# Tuning a nanobody against a DUF3846 protein

The target is a DUF3846 domain-containing protein from Ammoniphilus, possibly just one domain of it. Its binding site spans helices, strands and loops, mixing acidic side chains with hydrophobic ones.

Target sequence: MIKIMLKLPGQEQADPREVKSVQDLEKLMEGEFELTEDDQLPGIYILVNEEARGVKAHNFTIQSEGAHDWVYGPSVMLAMQDDQATSLTEQQIEQIHAYFASARMYK

Starting nanobody, 115 residues: QVQLQESGGGLVQPGGSLRLSCAASGSTGRIYQAGWYRQPPGKQREWVATISRSGRTKYADSVKGRFAISRDNAKNTVYLQMNDLKPEDTAVYYCNAFAGFSISWGQGTQVTVSS

This is the structural model for those sequences.
């Protein structure tokens, strides 16, 4: 079991969940996902469902160098260390909380 | 743990073609998302192409229209078809894949485009 954060459309903050398989991730994501990153969240991958674009509700905006992109539908934040998925640390959870406090202002 | 092995690199003339393969082995999750990257001499590794589990593809602008990524899920293998090769395509080509809660990288295969 590894601890991840799930951000749902319309919610201000992400909530903790535990997963043990890619299949658990697909259930939470409501489909196929791709891994992306945001410079503000080092060591954390943001899972996105590209088939949700224009079909499911807007969730939040990813911010990276010189580019913004919109995330639709449920999104999981997953920690990676040395290319292995790991449980989010308390510090990483705090970073995710701060991230969404800021992202909410830009809805 | 998935291990990735690239093959198909070599020396080719400008305008030529090569097909790279990236085969996954070991204790196996299915390859979820896979990609190709390259490192030109003296430069940083750069993204080339990505293929999703369902086969959706994306390409760097520098290779769009010349390169095609594909996959064969039965063989757990990802391919990069490289056409109309240019000297600027000279690099070590790496594949990666997300599988079984990890990202795996191959060791790379050299592609040299020279007359």
């Amino acid at each position: 079991m590894i601890k991840i954060m799930l951000k749902l459309p319309g919610q201000e903050q992400a909530d903790p969940r535990e997963v043990k398989s890619v299949q658990d991730l697909e259930k939470l994501m409501e489909g196929e996902f791709e891994l992306t990153e945001d410079d503000q969240l080092p060591g954390i991958y943001i899972l996105v469902n590209e088939e949700a674009r224009g079909v499911k509700a807007h969730n939040f905006t990813i911010q990276s160098e010189g580019a913004h992109d919109w995330v639709y539908g449920p999104s999981v934040m997953l920690a990676m260390q040395d290319d292995q998925a790991t449980s989010l640390t308390e510090q990483q959870i705090e970073q995710i909380h701060a991230y969404f406090a800021s992202a909410r202002m830009y809805k | 743990q998935v291990q990735l092995q690239e093959s198909g690199g070599g020396l080719v003339q400008p305008g030529g073609s090569l097909r790279l393969s990236c085969a996954a082995s070991g204790s196996t999750g299915r390859i979820y998302q896979a990609g190709w990257y390259r490192q030109p001499p003296g430069k940083q590794r750069e993204w080339v192409a990505t293929i999703s589990r369902s086969g959706r593809t994306k390409y760097a602008d520098s290779v769009k229209g010349r390169f095609a990524i594909s996959r064969d899920n039965a063989k757990n293998t990802v391919y990069l078809q490289m056409n109309d090769l240019k000297p600027e395509d000279t690099a070590v080509y790496y594949c990666n894949a997300f599988a079984g809660f990890s990202i795996s990288w191959g060791q790379g295969t050299q592609v040299t485009v020279s007359s």

Numbering runs sequentially along each chain, with no antibody scheme. The structures and binding effects here may be plausible, but all are computed and none is measured. Each mutant is compared with the parent, the best design so far. Mutations are always in the binder, and the residues they contact are the target's.

## 1. Arg56→Lys + Ser102→Gly

Q: In CDR2, Arg56 forms salt bridges with target Glu34 and Glu51 and touches Glu50. In CDR3, Ser102 rests on target Gln84. How does this pair affect binding?

A: Unfavourably: predicted binding suffers. Lysine keeps only Glu51, glycine merely grazes the target, and binder Lys58 loses its bridge to target Glu50. The thinner charge network may contribute.

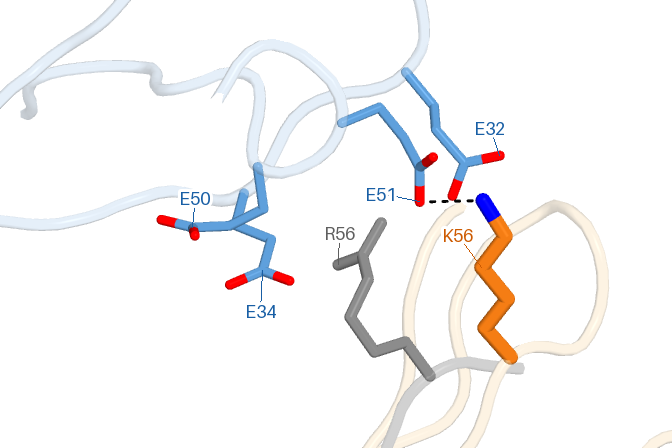
Arg56→Lys near target Glu34, Glu50 and Glu51, with the old side chain gray, the new one orange and target residues blue. Dashes in these pictures mark polar contacts in a single prediction; the text counts only contacts that most of the models share.

## 2. Gln33→Asn

Q: Gln33, in CDR1, lies against target Glu34 and hydrogen-bonds to the Leu35 backbone. Does asparagine make the binder stick better?

A: Yes, modelled binding improves, and this becomes the parent. The shorter amide keeps the hydrogen bond and packs on Leu35. Binder Tyr32 loses some contacts, but binder Arg30 gains salt bridges to target Glu26 and Glu32, so the benefit may come from the loop resettling.

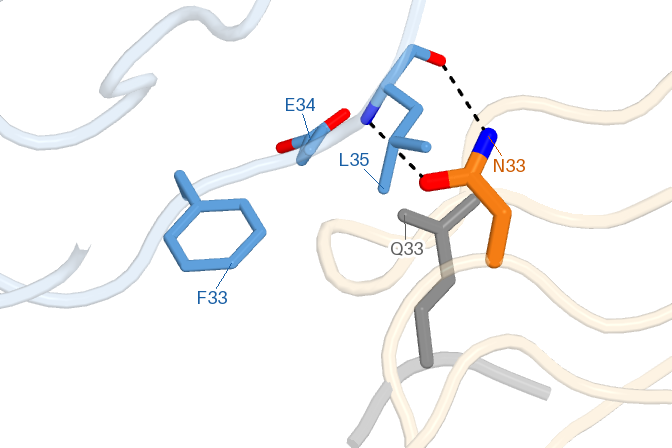
Gln33→Asn beside target Phe33, Glu34 and Leu35.

## 3. Tyr32→Gly + Ser52→Ala

Q: CDR1's Tyr32 hydrogen-bonds to target Glu26 and packs on Glu32 and Phe33. CDR2's Ser52 hydrogen-bonds to target Glu34. Is this pair expected to raise affinity?

A: No, a large decrease is expected. Glycine makes no lasting contact and alanine hardly reaches Glu34. Losing a ring and two hydroxyls that served acidic partners probably explains the drop.

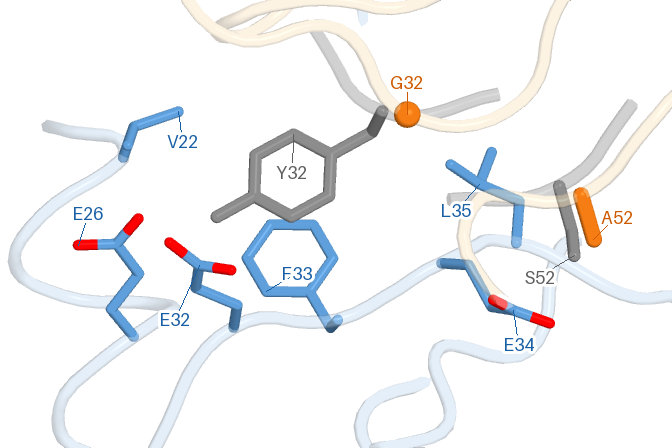
Tyr32→Gly + Ser52→Ala with target Glu26, Glu32, Phe33 and Glu34.

## 4. Gly29→Tyr + Ser54→Tyr

Q: Gly29, in CDR1, has no stable contact. Ser54, in CDR2, hydrogen-bonds to target Glu34 and touches Glu50. Which way does binding move?

A: Upward, in the prediction, and both mutations carry forward. Tyr29 reaches target Val22. Tyr54 spreads over target Phe33, Glu34, Glu50 and Glu51, hydrogen-bonding to the backbones of Glu32, Phe33 and Glu50. The added buried surface likely helps, though the two shares cannot be separated.

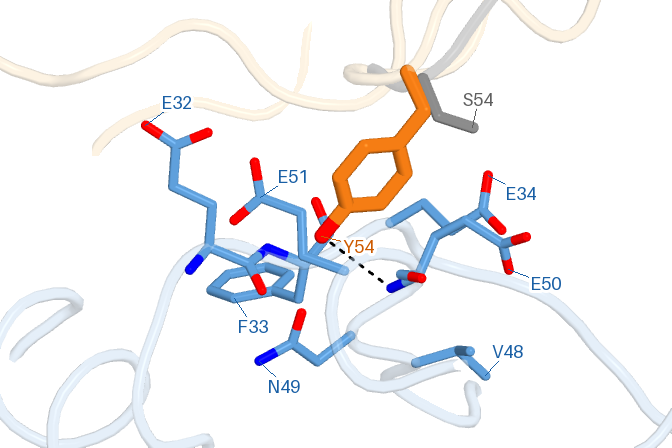
Ser54→Tyr among target Phe33, Glu34, Glu50 and Glu51.

## 5. Ser102→Thr

Q: Ser102 sits against target Gln84. Is threonine good or bad for binding?

A: Neither: computed binding is about the same, so serine stays. Threonine makes the same contact, and its extra methyl apparently adds nothing.

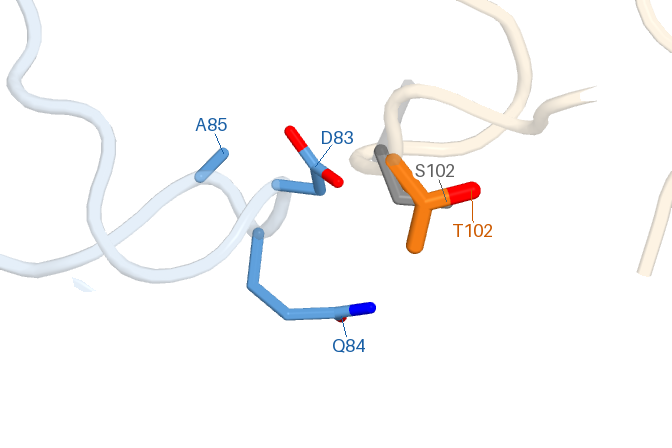
Ser102→Thr beside target Asp83, Gln84 and Ala85.

## 6. Tyr32→Trp + Asn33→Trp

Q: Tyr32 engages target Glu26, Glu32 and Phe33, while Asn33 holds the Leu35 backbone. What do two tryptophans do to binding?

A: Predicted binding suffers badly. The mutant cannot be placed reliably on the target, so its contacts are unknown. Two adjacent bulky rings may simply not fit.

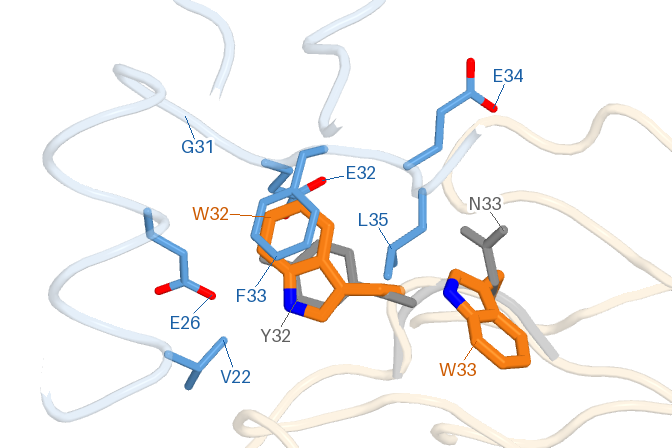
Tyr32→Trp + Asn33→Trp laid onto the parent's pose, near target Glu26, Phe33 and Leu35.

## 7. Ser52→Ile + Arg53→Glu

Q: Ser52 hydrogen-bonds to target Glu34, and its CDR2 neighbour Arg53 pairs with target Glu32. Does this mutant hold on more tightly?

A: No, modelled binding is much worse. Isoleucine touches Glu34 but cannot hydrogen-bond, and Glu53 puts a negative charge beside target Glu32. Repulsion and the lost bond are both plausible causes.

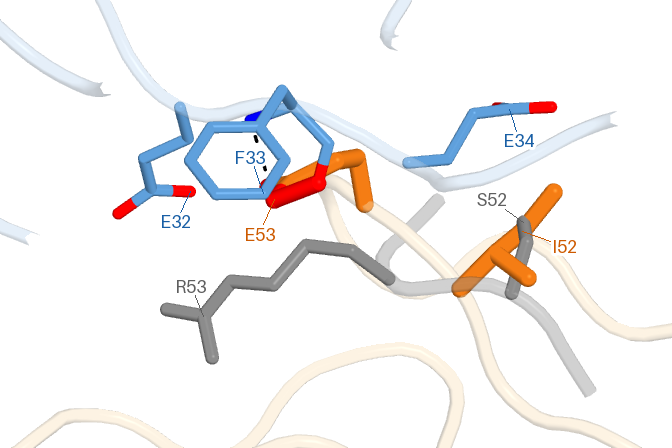
Ser52→Ile + Arg53→Glu facing target Glu32, Phe33 and Glu34.

## 8. Tyr54→Arg + Phe101→Thr

Q: Tyr54 covers the target around Phe33 and Glu50. CDR3's Phe101 packs on target Ile2, Val19, Lys20, Ser21, Leu25 and Ala85, with a backbone hydrogen bond to Ala85. Should we expect higher affinity?

A: No, a steep fall is expected. Arg54 bridges to target Glu51 but leaves Phe33. Thr101 keeps the backbone bond yet packs only on target Ser21 and Val22. One new salt bridge seemingly cannot repay so much lost packing.

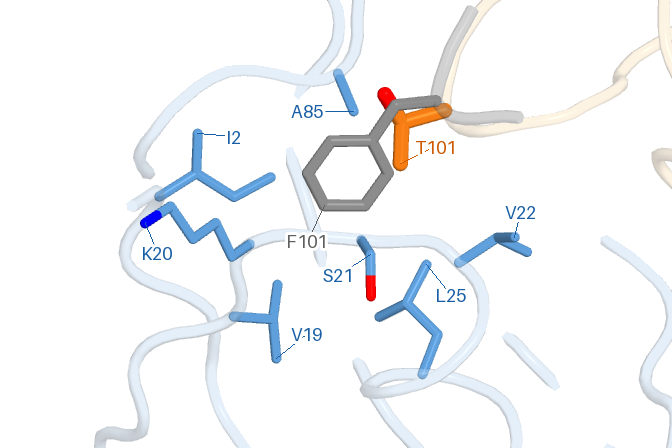
Phe101→Thr among target Ile2, Ser21, Val22, Leu25 and Ala85.

## 9. Tyr54→Phe + Phe101→Met

Q: Tyr54 makes three hydrogen bonds to the target's backbone, and Phe101 fills the patch around target Ile2 and Leu25. Where does this pair take binding?

A: Upward, as computed, giving a new parent. Phe54 gives up those bonds but packs along target Glu32 to Glu34 and Asn49 to Glu51, suggesting the hydroxyl is dispensable. Flexible, hydrophobic Met101 reaches target Ile2, Ser21, Val22, Leu25 and Ala85, keeping the backbone bond. Either mutation could supply the gain.

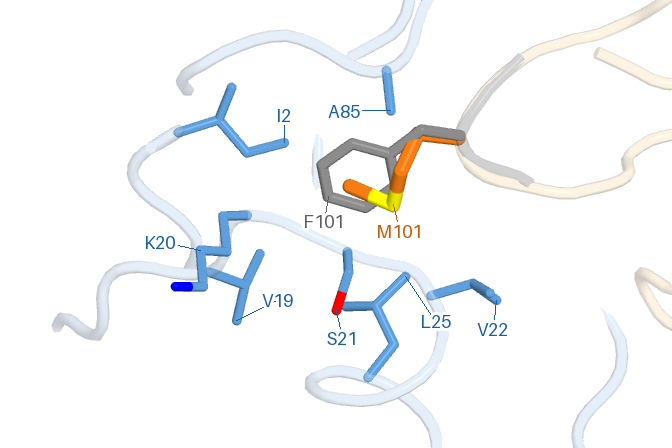
Phe101→Met among target Ile2, Val22, Leu25 and Ala85.

## 10. Asn33→Leu + Phe98→Leu

Q: Asn33 bonds to the target's Leu35 backbone, and CDR3's Phe98 packs on target Phe33, Leu35 and Met80. Are two leucines good or bad?

A: Very bad for predicted binding. Binder Leu33 has no persistent contact, and Leu98 retains only target Leu35. Leucine lacks both the amide's hydrogen bonding and the ring's breadth, and both may matter.

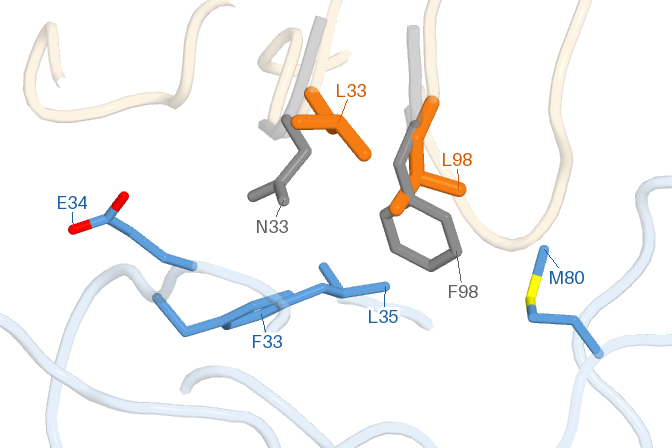
Asn33→Leu + Phe98→Leu near target Phe33, Leu35 and Met80.

## 11. Tyr32→Arg

Q: Tyr32 lies against target Glu26, Glu32 and Phe33, hydrogen-bonding to Glu26. What effect does arginine have?

A: A strongly unfavourable one on modelled binding. Arg32 forms salt bridges with both glutamates, but binder Arg30 loses its bridges to the same two. The new charge appears only to displace an existing partner, at the cost of the ring.

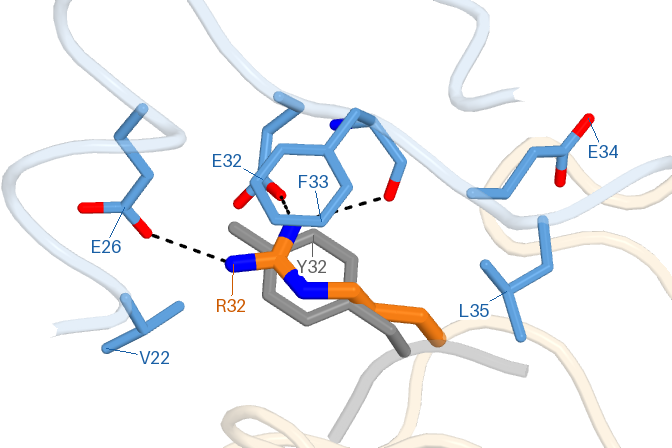
Tyr32→Arg beside target Glu26, Glu32 and Phe33.

## 12. Tyr32→His + Phe54→Ser

Q: Tyr32 bonds to target Glu26, and Phe54 spans the target's Phe33 and Glu50 segments. Does this pair improve the grip?

A: No, predicted binding is worse. Histidine packs on target Phe33 and bonds to its backbone, but misses Glu26. Serine hydrogen-bonds to target Glu34 while packing only on Glu50. Both replacements cover less surface, a likely cost.

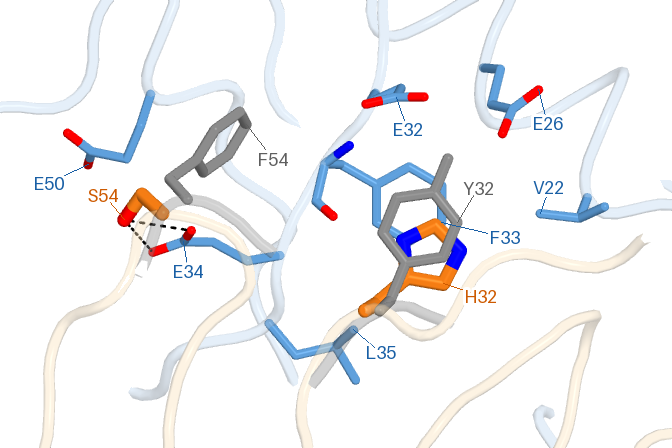
Tyr32→His + Phe54→Ser with target Glu26, Phe33, Glu34 and Glu50.

## 13. Asn33→Pro + Arg56→Asn

Q: Asn33 bonds to the target's Leu35 backbone, and Arg56 now bridges to target Glu34 and Asp69. Is an affinity gain expected?

A: No, a large loss is expected. Proline touches Leu35 without the hydrogen bond, and Asn56 finds no steady partner. The pose shifts, and binder Arg30 and Tyr32 both lose target Glu26. The missing polar contacts may have held the binder in register.

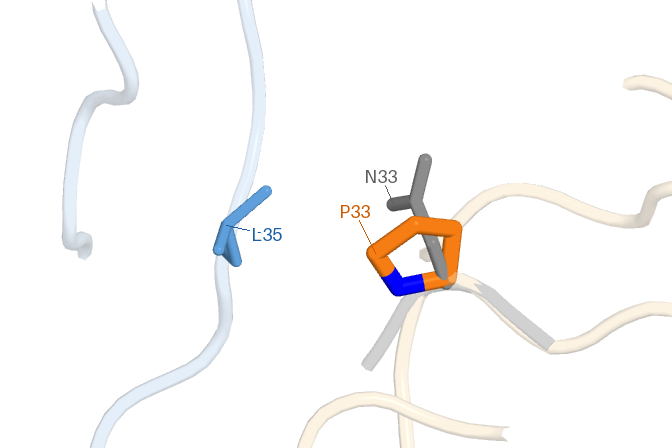
Asn33→Pro beside target Leu35, with the parent laid onto the new pose.

## 14. Tyr32→His + Met101→Phe

Q: Tyr32 contacts target Glu26, Glu32 and Phe33, while Met101 lies among target Ile2, Val22 and Leu25. In which direction does binding go?

A: Sharply downward, by prediction. Histidine again keeps only target Phe33. Phe101 retains methionine's contacts and adds target Val19 and Lys20. Losing Glu26 may hurt, but the contacts do not explain the size of the fall.

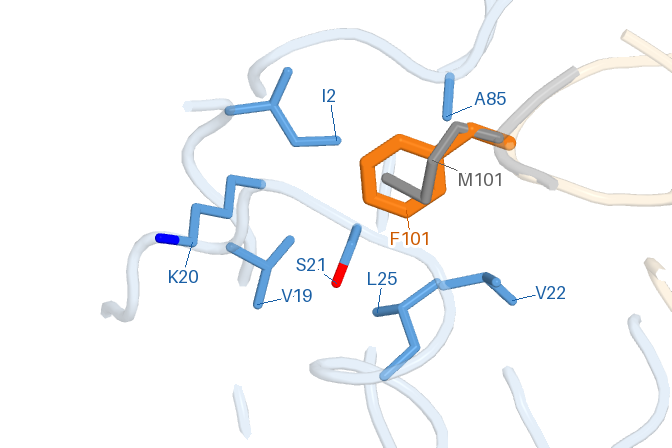
Met101→Phe among target Ile2, Val19, Lys20, Val22 and Leu25.

## 15. Phe54→Asn + Ile103→Asn

Q: Phe54 packs broadly around target Phe33 and Glu50. CDR3's Ile103 touches target Met80 and Asp83, bonding backbone to backbone with Asp83. Are two asparagines good or bad?

A: Very bad for computed binding. Asn54 contacts just target Glu34 and Glu50, Asn103 keeps Asp83 but loses Met80, and binder Arg56 lets go of Glu34. Small amides probably replace this hydrophobic packing poorly.

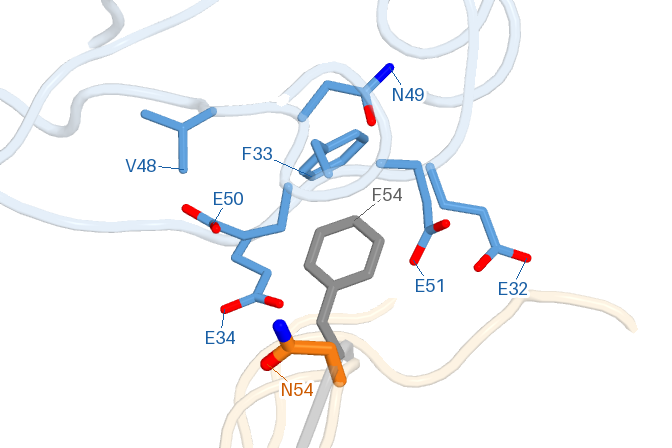
Phe54→Asn near target Phe33, Glu34 and Glu50.

## 16. Tyr32→Ile + Gly100→Val

Q: Tyr32 hydrogen-bonds to target Glu26, and CDR3's Gly100 only brushes target Val22. How does binding respond to this pair?

A: It is predicted to suffer greatly. Isoleucine packs on target Val22 and Phe33 but cannot bond to Glu26, and valine adds no real contact. Binder Phe98 also loses target Phe33. The missing tyrosine is one suspect, and loop strain from replacing glycine is another.

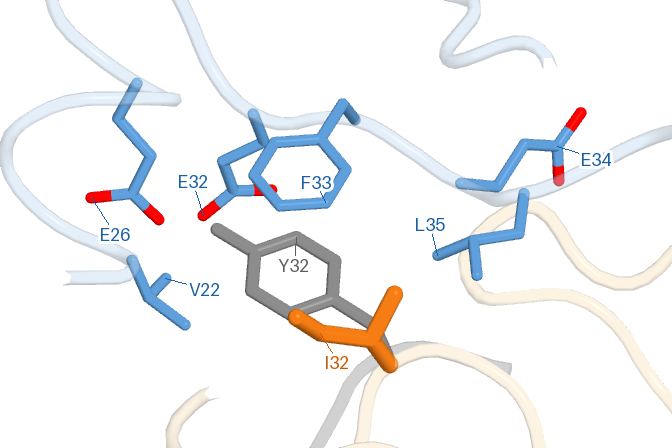
Tyr32→Ile near target Val22, Glu26 and Phe33.

## 17. Lys58→Tyr

Q: Lys58, in CDR2, now forms a salt bridge with target Glu65. Does tyrosine make the binder stick better?

A: No, modelled binding stays roughly level, and lysine remains. Tyrosine makes no consistent contact, so that bridge seems to be worth little.

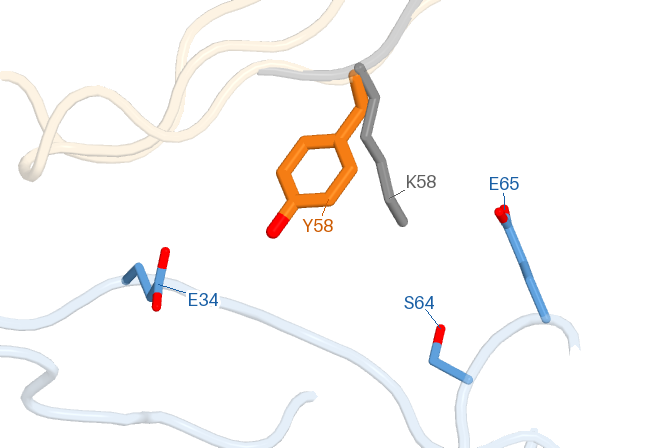
Lys58→Tyr near target Glu34, Ser64 and Glu65.

## 18. Phe54→Leu

Q: Phe54 lies across target Glu32 to Glu34 and Asn49 to Glu51. Is leucine expected to increase affinity?

A: No, a decrease is expected. Leucine reaches only Glu50 and Glu51. This lone mutation suggests that hydrophobicity is not enough, and that a broad ring is needed to span both segments.

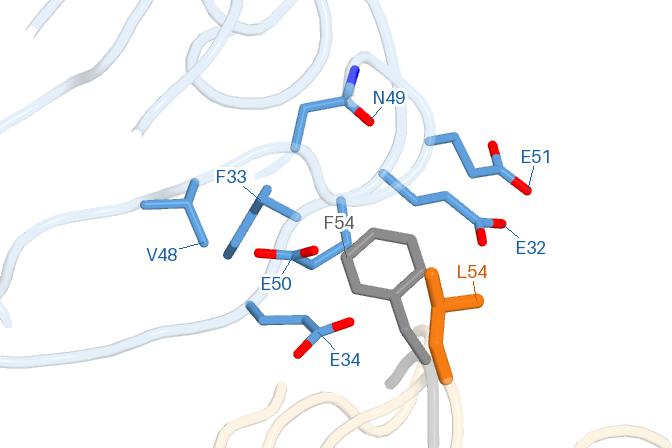
Phe54→Leu among target Phe33, Glu34, Glu50 and Glu51.

## 19. Phe54→Asp + Arg56→Tyr

Q: Phe54 spans those same two segments, and Arg56 pairs with target Glu34 and Asp69. Which way does binding move?

A: Downward, in the model. Asp54 bonds to target Glu34 through its backbone but brings a like charge close, and Tyr56 has no stable partner. Binder Ser52 also loses its bond to Glu34. A more negative loop likely suits this acidic surface poorly.

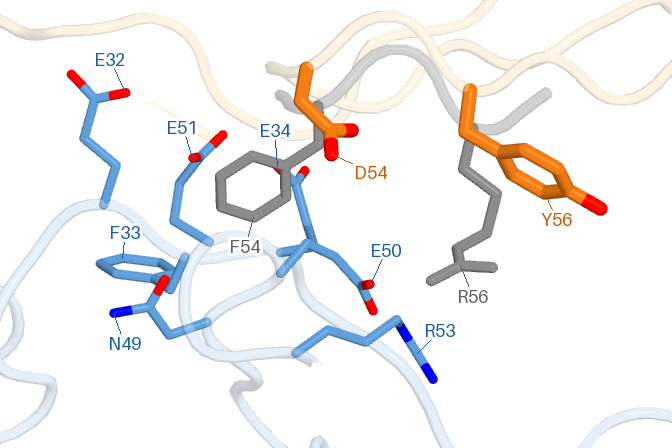
Phe54→Asp + Arg56→Tyr near target Phe33, Glu34, Glu50 and Glu51.

## What this target wants

The best design is mutant 9, carrying Gly29→Tyr + Gln33→Asn + Ser54→Phe + Phe101→Met. It is predicted to bind far better than the start, with a confidently modelled interface.

Final sequence: QVQLQESGGGLVQPGGSLRLSCAASGSTYRIYNAGWYRQPPGKQREWVATISRFGRTKYADSVKGRFAISRDNAKNTVYLQMNDLKPEDTAVYYCNAFAGMSISWGQGTQVTVSS

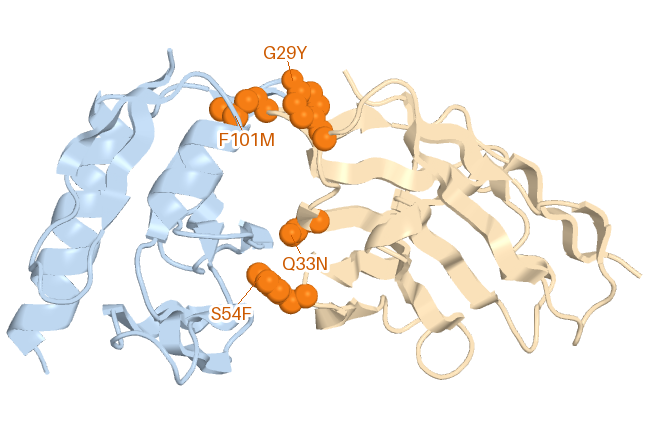
The whole final complex, with the target pale blue, the binder pale orange and side chains that differ from the start as orange spheres.

In CDR1, the predictions favor Tyr32, offering a ring to target Phe33 and a hydroxyl to Glu26, and Asn33, a short amide for the target's Leu35 backbone. Every mutant replacing either fares worse. Tyr29 makes no steady contact in the final model, so its value is uncertain.

In CDR2, they favor an aromatic ring at 54 and a small hydrogen-bond donor at 52, facing target Glu34. Binder Arg30, Arg53 and Arg56 pair with the surrounding acids.

In CDR3, they favor sizeable hydrophobic side chains: Phe98 and Ile103 around target Met80, and Met101 against target Ile2, Val22 and Leu25. Backbone bonds to target Asp83 and Ala85 pin this loop. Much of this rests on paired mutations, so individual contributions are inferred.

Binder positions 58 and 102 each tolerate the one substitution tested alone. The predictions discourage acids in CDR2, shrinking the hydrophobic contacts, paired tryptophans at 32 and 33, and adding a positive charge that competes for glutamates already paired.